Student: The target is 4-hydroxy-4-methyl-2-oxoglutarate aldolase from Noviherbaspirillum: MNQASTSDLHDACMNNPECQLQVARPGLKSFGAKPVYNGEITTVAASNGAPLRLRDQLSEPGQQRVLVVEGGGHAAEWALLGDKLSQLALDNGWSGVVLNGYVRDVATLRNIPLGIHALGSISSRPRWPAHIQAMHDIALAFQGVRFLPGQWLYADEDGIVVVARRITV

The starting binder is a nanobody: QVQLVESGGGLVQAGGSLRLSCTASGRTSDIFDYAWFRQAPGKEREFLATVDVKYGITYYMDSVKGRFTISRDKGKNTVYLQMDSLKPEDTAVYYCTAIRGYEVSVYYWGQGTQVTVSS

Folding the sequences together gives this model.
Amino acid sequence: MNQASTSDLHDACMNNPECQLQVARPGLKSFGAKPVYNGEITTVAASNGAPLRLRDQLSEPGQQRVLVVEGGGHAAEWALLGDKLSQLALDNGWSGVVLNGYVRDVATLRNIPLGIHALGSISSRPRWPAHIQAMHDIALAFQGVRFLPGQWLYADEDGIVVVARRITV
Amino acid sequence: QVQLVESGGGLVQAGGSLRLSCTASGRTSDIFDYAWFRQAPGKEREFLATVDVKYGITYYMDSVKGRFTISRDKGKNTVYLQMDSLKPEDTAVYYCTAIRGYEVSVYYWGQGTQVTVSS
């Protein structure tokens, strides 16, 4: 009925190479009203030095997927996800967003039942628009995890784990 | 800081094969993944396949799975894309990508090599 904890998933997978288990390092914080979530990974990255417009990705049918975003890490200058985009993601059936970067509108995000993990929050948004192309389905690497489309991500209050495919037990 | 040079493109008949190469130079010791993308005329750039440097674990998009194979020559900092059973729909510019990542992903791109598959 409920998702197994990430600790239990770790213990089930640690001796099974077929899981291709990866455990995210600490540093990503939960911001949404749904701290426990999972889904198939799809990825997006911005070009170096350019802000990313997540509306394009989150406007697509989510199909209970998790969007994993390279947002520039701790050096990012802007929030890439706020209340309006988070509501859009929920409305379109996304399970969650995992962002290597920052969010804003934290008080409102607490009431949106979308999985949201990010490094923290910042008040600013990009000075937009510039002509920026997102890179879709490219491998991402942060917090010690290699994120690829088609993997499965599990998140809870302890953290995030990634495995090669959905674990149905 | 990382330069990538693709080669091996050209004209080939449908059903034929080509092998693309991508040689990395510069600061390559921290590269995490190599990947291939393509871009057909009038279409968005499309991810095809990736291989990680440490373990050689590969991943393929469904559109090319079973026909394309990504591999590496560790000694030459070279990644390959073997393309078999080529179709006219595979006509595109093919790009190699190198990915360095620790706390943030950093991407390097080649200039691309043209592949044309004739009927």
């Amino acid at each position: 009925m409920n998702q197994a904890s990430t600790s239990d998933l770790h213990d089930a997978c640690m001796n099974n190479p077929e899981c291709q288990l990866q455990v995210a390092r600490p540093g990503l914080k939960s911001f949404g009203a749904k701290p426990v979530y999972n889904g198939e990974i799809t990825t997006v990255a911005a070009s170096n030095g350019a802000p990313l417009r997540l509306r394009d990705q989150l406007s697509e049918p989510g199909q209970q997927r998790v969007l994993v975003v390279e947002g520039g890490g701790h050096a990012a200058e802007w929030a890439l996800l706020g209340d309006k985009l988070s509501q859009l993601a929920l409305d379109n059936g996304w399970s969650g967003v995992v962002l290597n970067g920052y969010v804003r509108d934290v008080a409102t995000l607490r009431n949106i039942p979308l999985g949201i993990h990010a490094l923290g929050s910042i008040s600013s948004r990009p000075r937009w628009p510039a002509h920026i192309q997102a890179m879709h389905d490219i491998a991402l690497a942060f917090q010690g995890v290699r994120f690829l489309p088609g993997q499965w991500l599990y998140a809870d209050e302890d953290g995030i784990v990634v495995v090669a495919r959905r674990i149905t037990v | 800081q990382v330069q990538l040079v693709e080669s091996g493109g050209g004209l080939v008949q449908a059903g034929g094969s080509l092998r693309l190469s991508c040689t990395a130079s510069g600061r390559t010791s921290d590269i995490f993944d190599y990947a291939w993308f393509r871009q057909a005329p009038g279409k968005e750039r499309e991810f095809l396949a990736t291989v990680d440097v440490k373990y050689g674990i590969t991943y393929y998009m469904d559109s090319v799975k079973g026909r394309f194979t990504i591999s590496r020559d560790k000694g030459k900092n070279t990644v390959y894309l073997q393309m078999d059973s080529l179709k006219p729909e595979d006509t595109a510019v093919y790009y190699c990508t190198a990915i360095r990542g620790y706390e943030v992903s950093v991407y390097y791109w080649g200039q691309g090599t043209q592949v044309t598959v004739s009927s």

Where do they meet?

Tutor: Mainly along the target's strands and loops from Met135 to Pro149, with Glu70 and Asn100 nearby. Numbering is sequential along each chain, not an antibody scheme. All structures and rankings here are computed, not measured.

Student: What does Y102T do? The binder's Tyr102, in CDR3, only grazes target residues 141 to 143.

Tutor: The candidate ranks about the same, so the starting design stays. Threonine makes similarly faint contacts, suggesting that the ring contributes little in this setting.

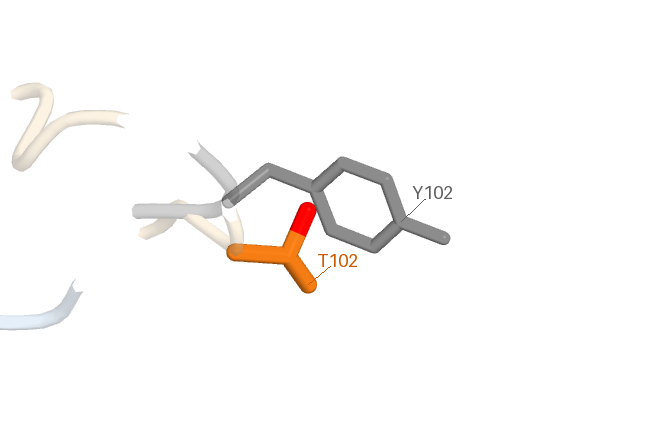
Y102T is shown with the old side chain gray and the new one orange; target residues, blue in the close-ups, are too distant to appear here. These views use one predicted model apiece and draw its polar contacts as dashes; the text goes by what most predictions agree on, which may be fewer bonds.

Student: And F32S with E103Y? Phe32 in CDR1 rests on target Ala141 and Arg146, while Glu103 has a backbone hydrogen bond to target Asn100.

Tutor: Predicted affinity is higher, making this the current lead. Ser32 gives up most of that packing, but Tyr103 keeps the bond and lies against target Gln143. Neighboring Tyr102 gains contact with target Arg25 and a backbone bond to Gly144. A better-seated CDR3 may explain it, though neither substitution is tested alone.

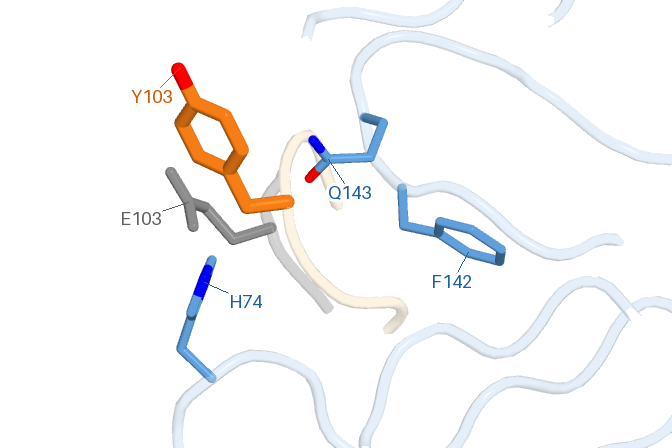
E103Y is shown with target His74, Phe142 and Gln143.

Student: What about D33Q and Y102Q? Asp33 forms a salt bridge with target Arg146, and Tyr102 has those new contacts.

Tutor: This ranks far lower, with no reliable binding arrangement. Losing either the negative charge or the aromatic ring could be responsible.

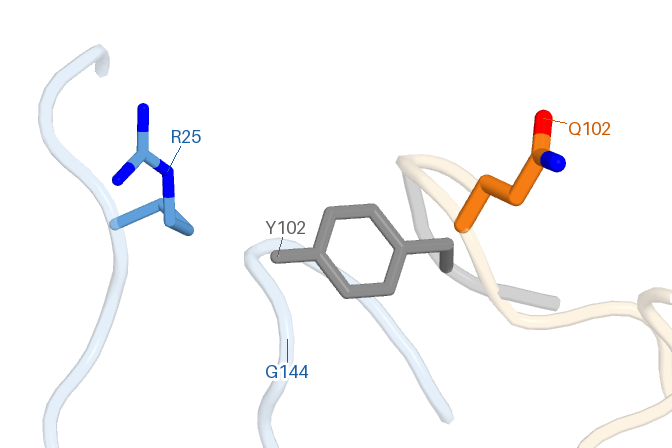
Y102Q is shown with target Arg25 and Gly144.

Student: Suppose D33Q comes with Y59F instead? Tyr59 in CDR2 lies against target Pro149.

Tutor: Again the candidate ranks far lower and cannot be placed with confidence. Suspicion falls on the shared D33Q, since neutral glutamine cannot form the salt bridge, but Y59F may contribute.

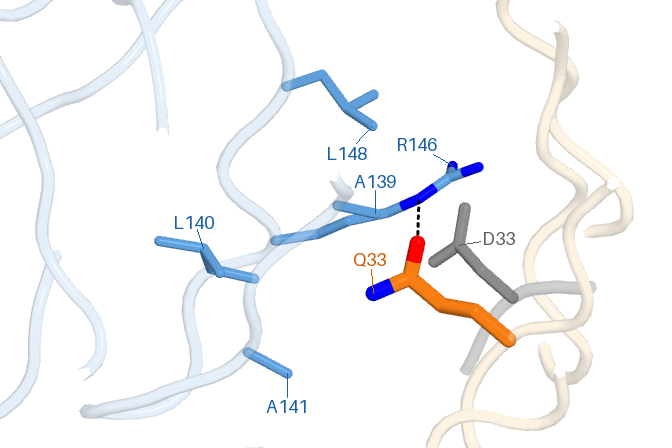
D33Q is shown with target Ala139, Arg146 and Leu148.

Student: How about I57N? Ile57 in CDR2 presses against target Gln20.

Tutor: It is predicted to bind more tightly and becomes the current lead. Asn57 hydrogen-bonds to Gln20, and binder Tyr55 now touches that residue too. An amide probably suits this polar partner better than a hydrocarbon does.

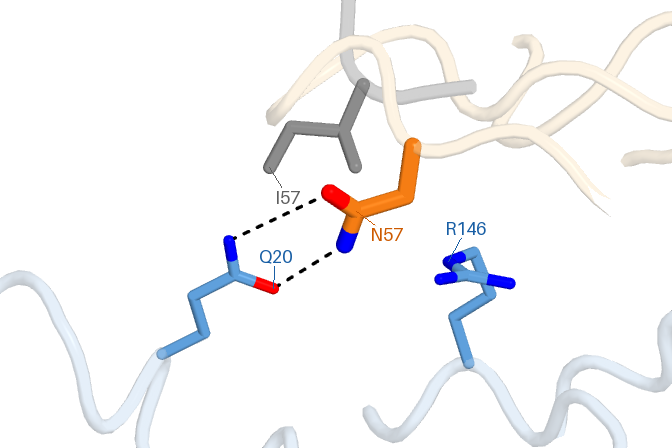
I57N is shown with target Gln20 and Arg146.

Student: And I99Y? Ile99 in CDR3 now only brushes target Ala139 and Ala141.

Tutor: Predicted affinity is far lower, and no convincing complex emerges. The ring may be too bulky to fit beside this stretch of the target.

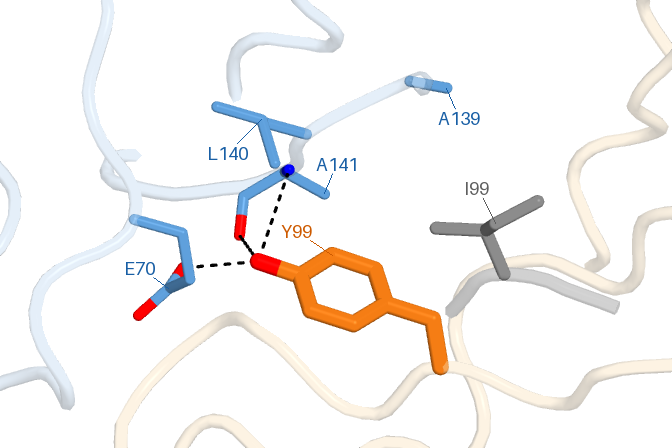
I99Y is shown with target Glu70, Ala139, Leu140 and Ala141.

Student: What happens with Y102T plus Y107F? Tyr102 leans on target Arg25 and Gly144; Tyr107 touches target Ile138 and hydrogen-bonds to the Ala139 backbone.

Tutor: The pair ranks lower. Phe107 loses that bond but spreads across target Ala45, Met135, Ile138 and Leu140. Thr102 keeps the backbone bonds without the packing. Tyrosine may matter more at 102 now that it reaches Arg25, though the two effects are not separated.

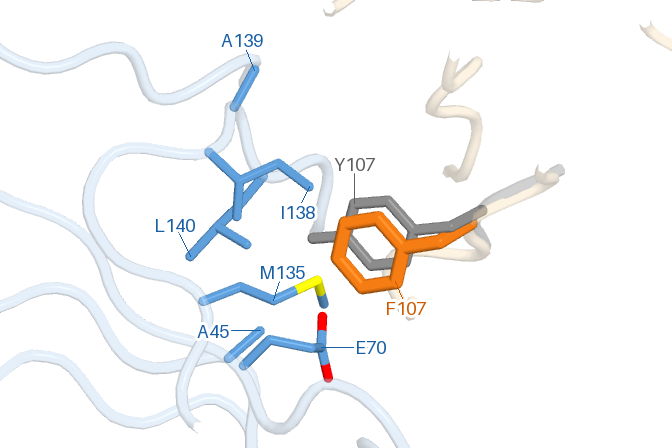
Y107F is shown with target Ala45, Met135, Ile138 and Leu140.

Student: And Y102G with V104I? Tyr102 also bonds to the backbone of target Gln143 and Gly144, while Val104 sits against target Gly72.

Tutor: This candidate is predicted to bind more weakly. Ile104 adds contact with target Glu70, but Gly102 loses both packing and backbone bonds, and a salt bridge from binder Asp52 to target Arg146 disappears. Flexible glycine may loosen the loop.

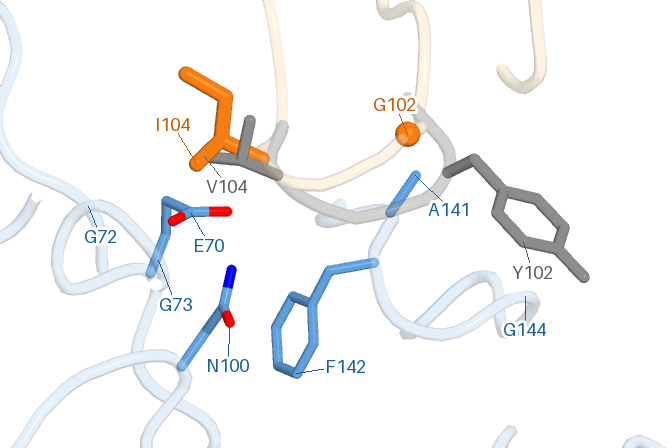
V104I and Y102G are shown with target Glu70, Gly72, Ala141 and Gly144.

Student: What if V104H alone changes that contact with target Gly72?

Tutor: Predicted affinity is lower. Histidine still meets Gly72, but binder Tyr102 loses its backbone bond to target Gly144. The larger, more polar ring may nudge the loop out of place.

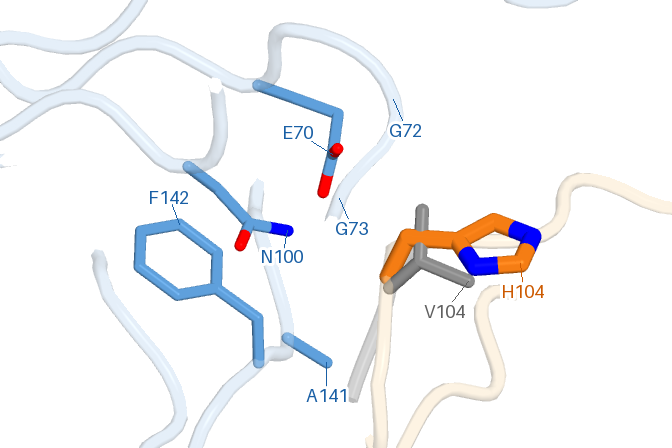
V104H is shown with target Glu70, Gly72 and Gly73.

Student: Consider D33A, V53W, Y103T and Y107F. Asp33 touches target Ala139, Val53 has no lasting contact, Tyr103 bonds through its backbone to target Asn100, and Tyr107 meets target Ile138 and Ala139.

Tutor: Together they rank far lower, without a trustworthy placement. Asp33 is again replaced, but four simultaneous substitutions leave the cause open.

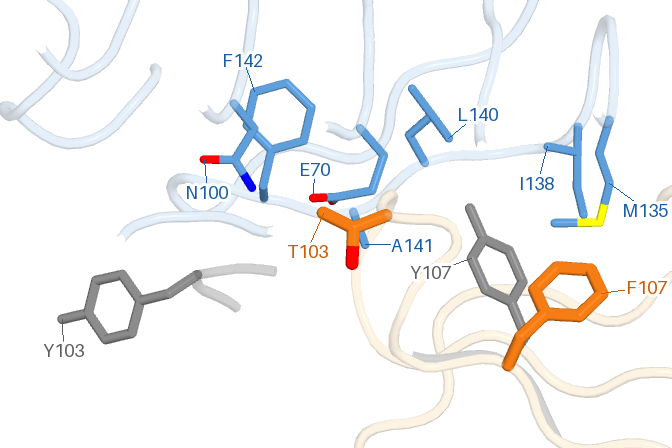
Y103T and Y107F, laid onto the earlier design's pose, are shown with target Asn100, Met135, Ile138 and Phe142.

Student: What of S32F, I99T, R100A and Y107F? Binder Ser32, Ile99 and Arg100 each skim target Ala141, and Tyr107 still holds target Ile138 and Ala139.

Tutor: Predicted affinity is far higher, and all four carry into the current lead. The restored Phe32 covers target Ala139, Ala141 and Arg146, while Ala100 remains peripheral. Phe107 fills the hydrophobic patch of target Ala45, Met135, Ile138 and Leu140, and Thr99 hydrogen-bonds to the Ala139 backbone. Threonine plausibly takes over the bond that Tyr107 supplied, freeing position 107 for nonpolar packing, but the credit belongs to the group.

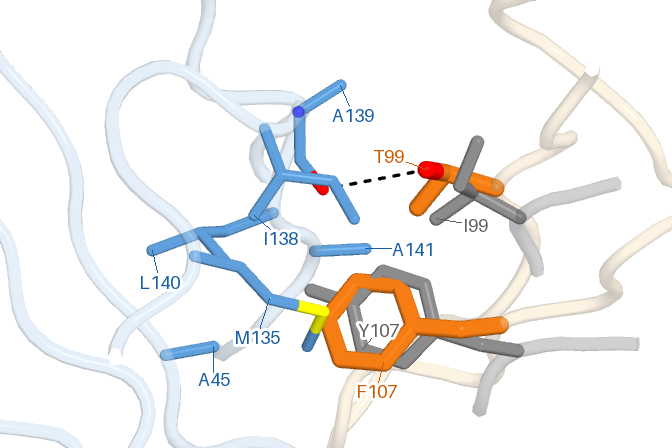
Y107F and I99T are shown with target Ala45, Met135, Ile138, Ala139 and Leu140.

Student: How do Y55N, N57S, Y59N and V104W fare? Tyr55 and Asn57 engage target Gln20, Tyr59 lies on target Pro149 and Gly150, and Val104 meets target Gly72.

Tutor: They rank far lower, and the binder's position becomes uncertain. Shrinking three CDR2 side chains may remove support, while tryptophan may crowd position 104.

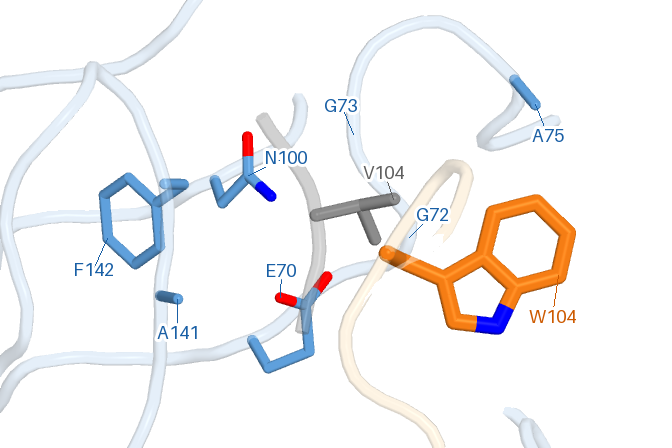
V104W is shown with target Glu70, Gly72 and Gly73.

Student: And N57Q, Y59I, G101N and Y102I? Asn57 and Tyr59 have those same partners, Gly101 grazes target Ala141, and Tyr102 holds target Arg25, Gln143 and Gly144.

Tutor: The candidate is predicted to bind far more weakly. Gln57 still bonds to target Gln20 and Asn101 adds little, but the binder shifts. Ile59 meets target Leu148 instead, and Ile102 loses the packing and backbone bonds. Removing both tyrosines is a plausible cause.

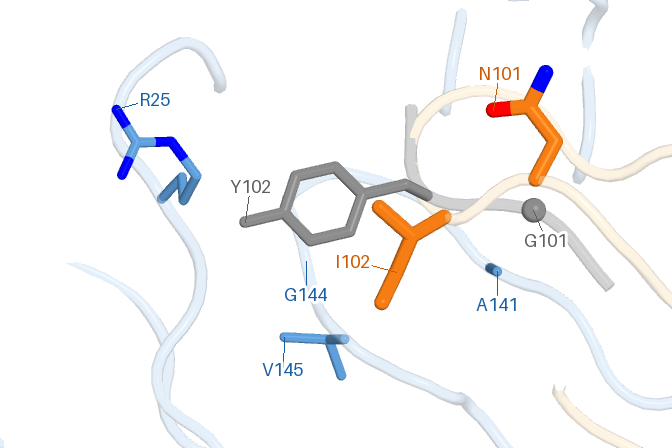
Y102I and G101N are shown with target Arg25, Ala141 and Gly144.

Student: What about Y55R, N57Q, T99I and F107Y? Tyr55 and Asn57 contact target Gln20, Thr99 bonds to target Ala139, and Phe107 occupies the hydrophobic patch.

Tutor: Predicted affinity is far lower. Arg55 finds no stable partner, and Gln57 scarcely reaches target Gln20. Tyr107 takes the Ala139 bond back from position 99 but loses target Ala45 and Leu140. Both regions probably suffer, and a regained salt bridge from binder Asp33 to target Arg146 does not compensate.

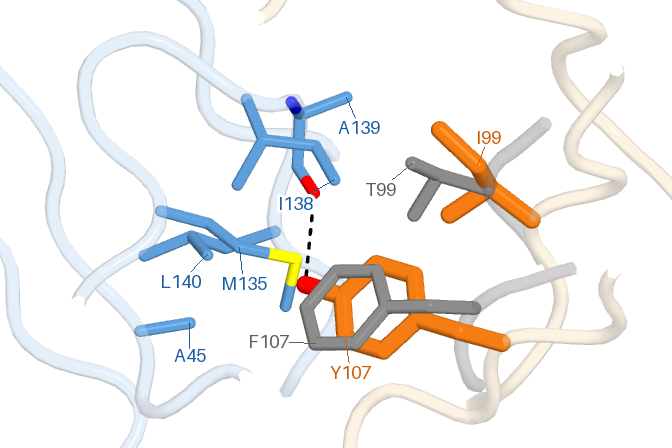
F107Y and T99I are shown with target Ala45, Met135, Ile138, Ala139 and Leu140.

Student: And F32Y? Phe32 covers target Ala139, Ala141 and Arg146.

Tutor: It ranks lower. Tyrosine keeps the latter two contacts but loses Ala139, so the added hydroxyl may disturb the ring's fit.

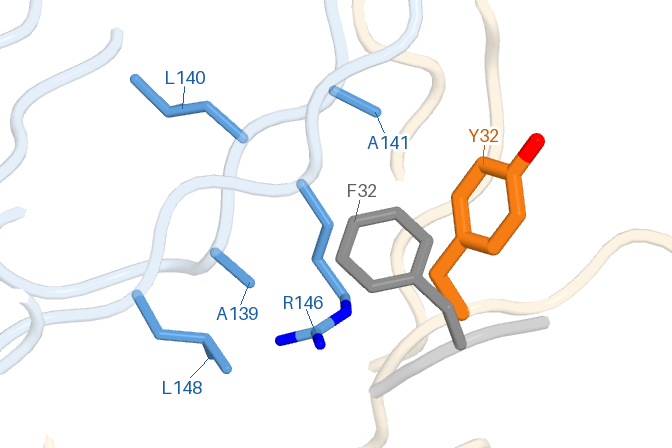
F32Y is shown with target Ala139, Ala141 and Arg146.

Student: Which design is best overall?

Tutor: The current lead, carrying I57N, I99T, R100A, E103Y and Y107F, ranks far higher than the start and has a confidently modelled interface. Its sequence is: QVQLVESGGGLVQAGGSLRLSCTASGRTSDIFDYAWFRQAPGKEREFLATVDVKYGNTYYMDSVKGRFTISRDKGKNTVYLQMDSLKPEDTAVYYCTATAGYYVSVFYWGQGTQVTVSS

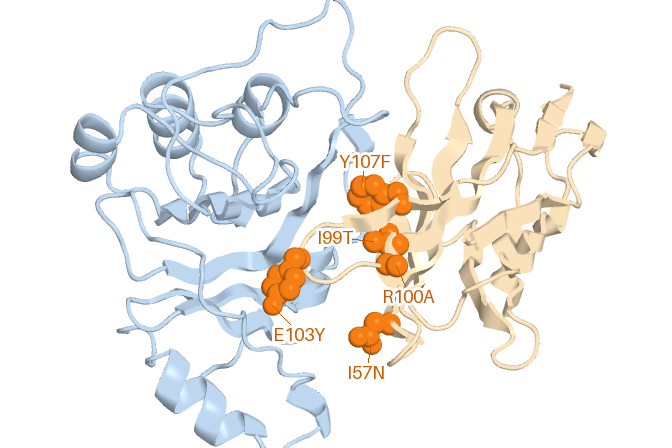
The whole complex is shown with the target pale blue, the binder pale orange and side chains that differ from the start as orange spheres.

Student: So what does this target want from a binder?

Tutor: The predictions favor nonpolar packing on the patch around target Met135 and Ile138, supplied by binder Phe107 and framework Phe37 and Trp109, combined with a small hydrogen-bonding side chain, Thr99, at target Ala139. Alongside these, they prefer phenylalanine to tyrosine at binder position 32, and asparagine at 57 facing target Gln20.

The favored CDR3 also grips the target through backbone bonds from Tyr102, Tyr103 and Ser105, whose side chain bonds to target Glu70. Binder Asp33, Tyr55 and Tyr59 look worth keeping, although they are only replaced in combinations and the best design lacks Asp33's salt bridge. The predictions discourage bulky rings at 99 and 104, and removing Tyr102 once it rests against target Arg25.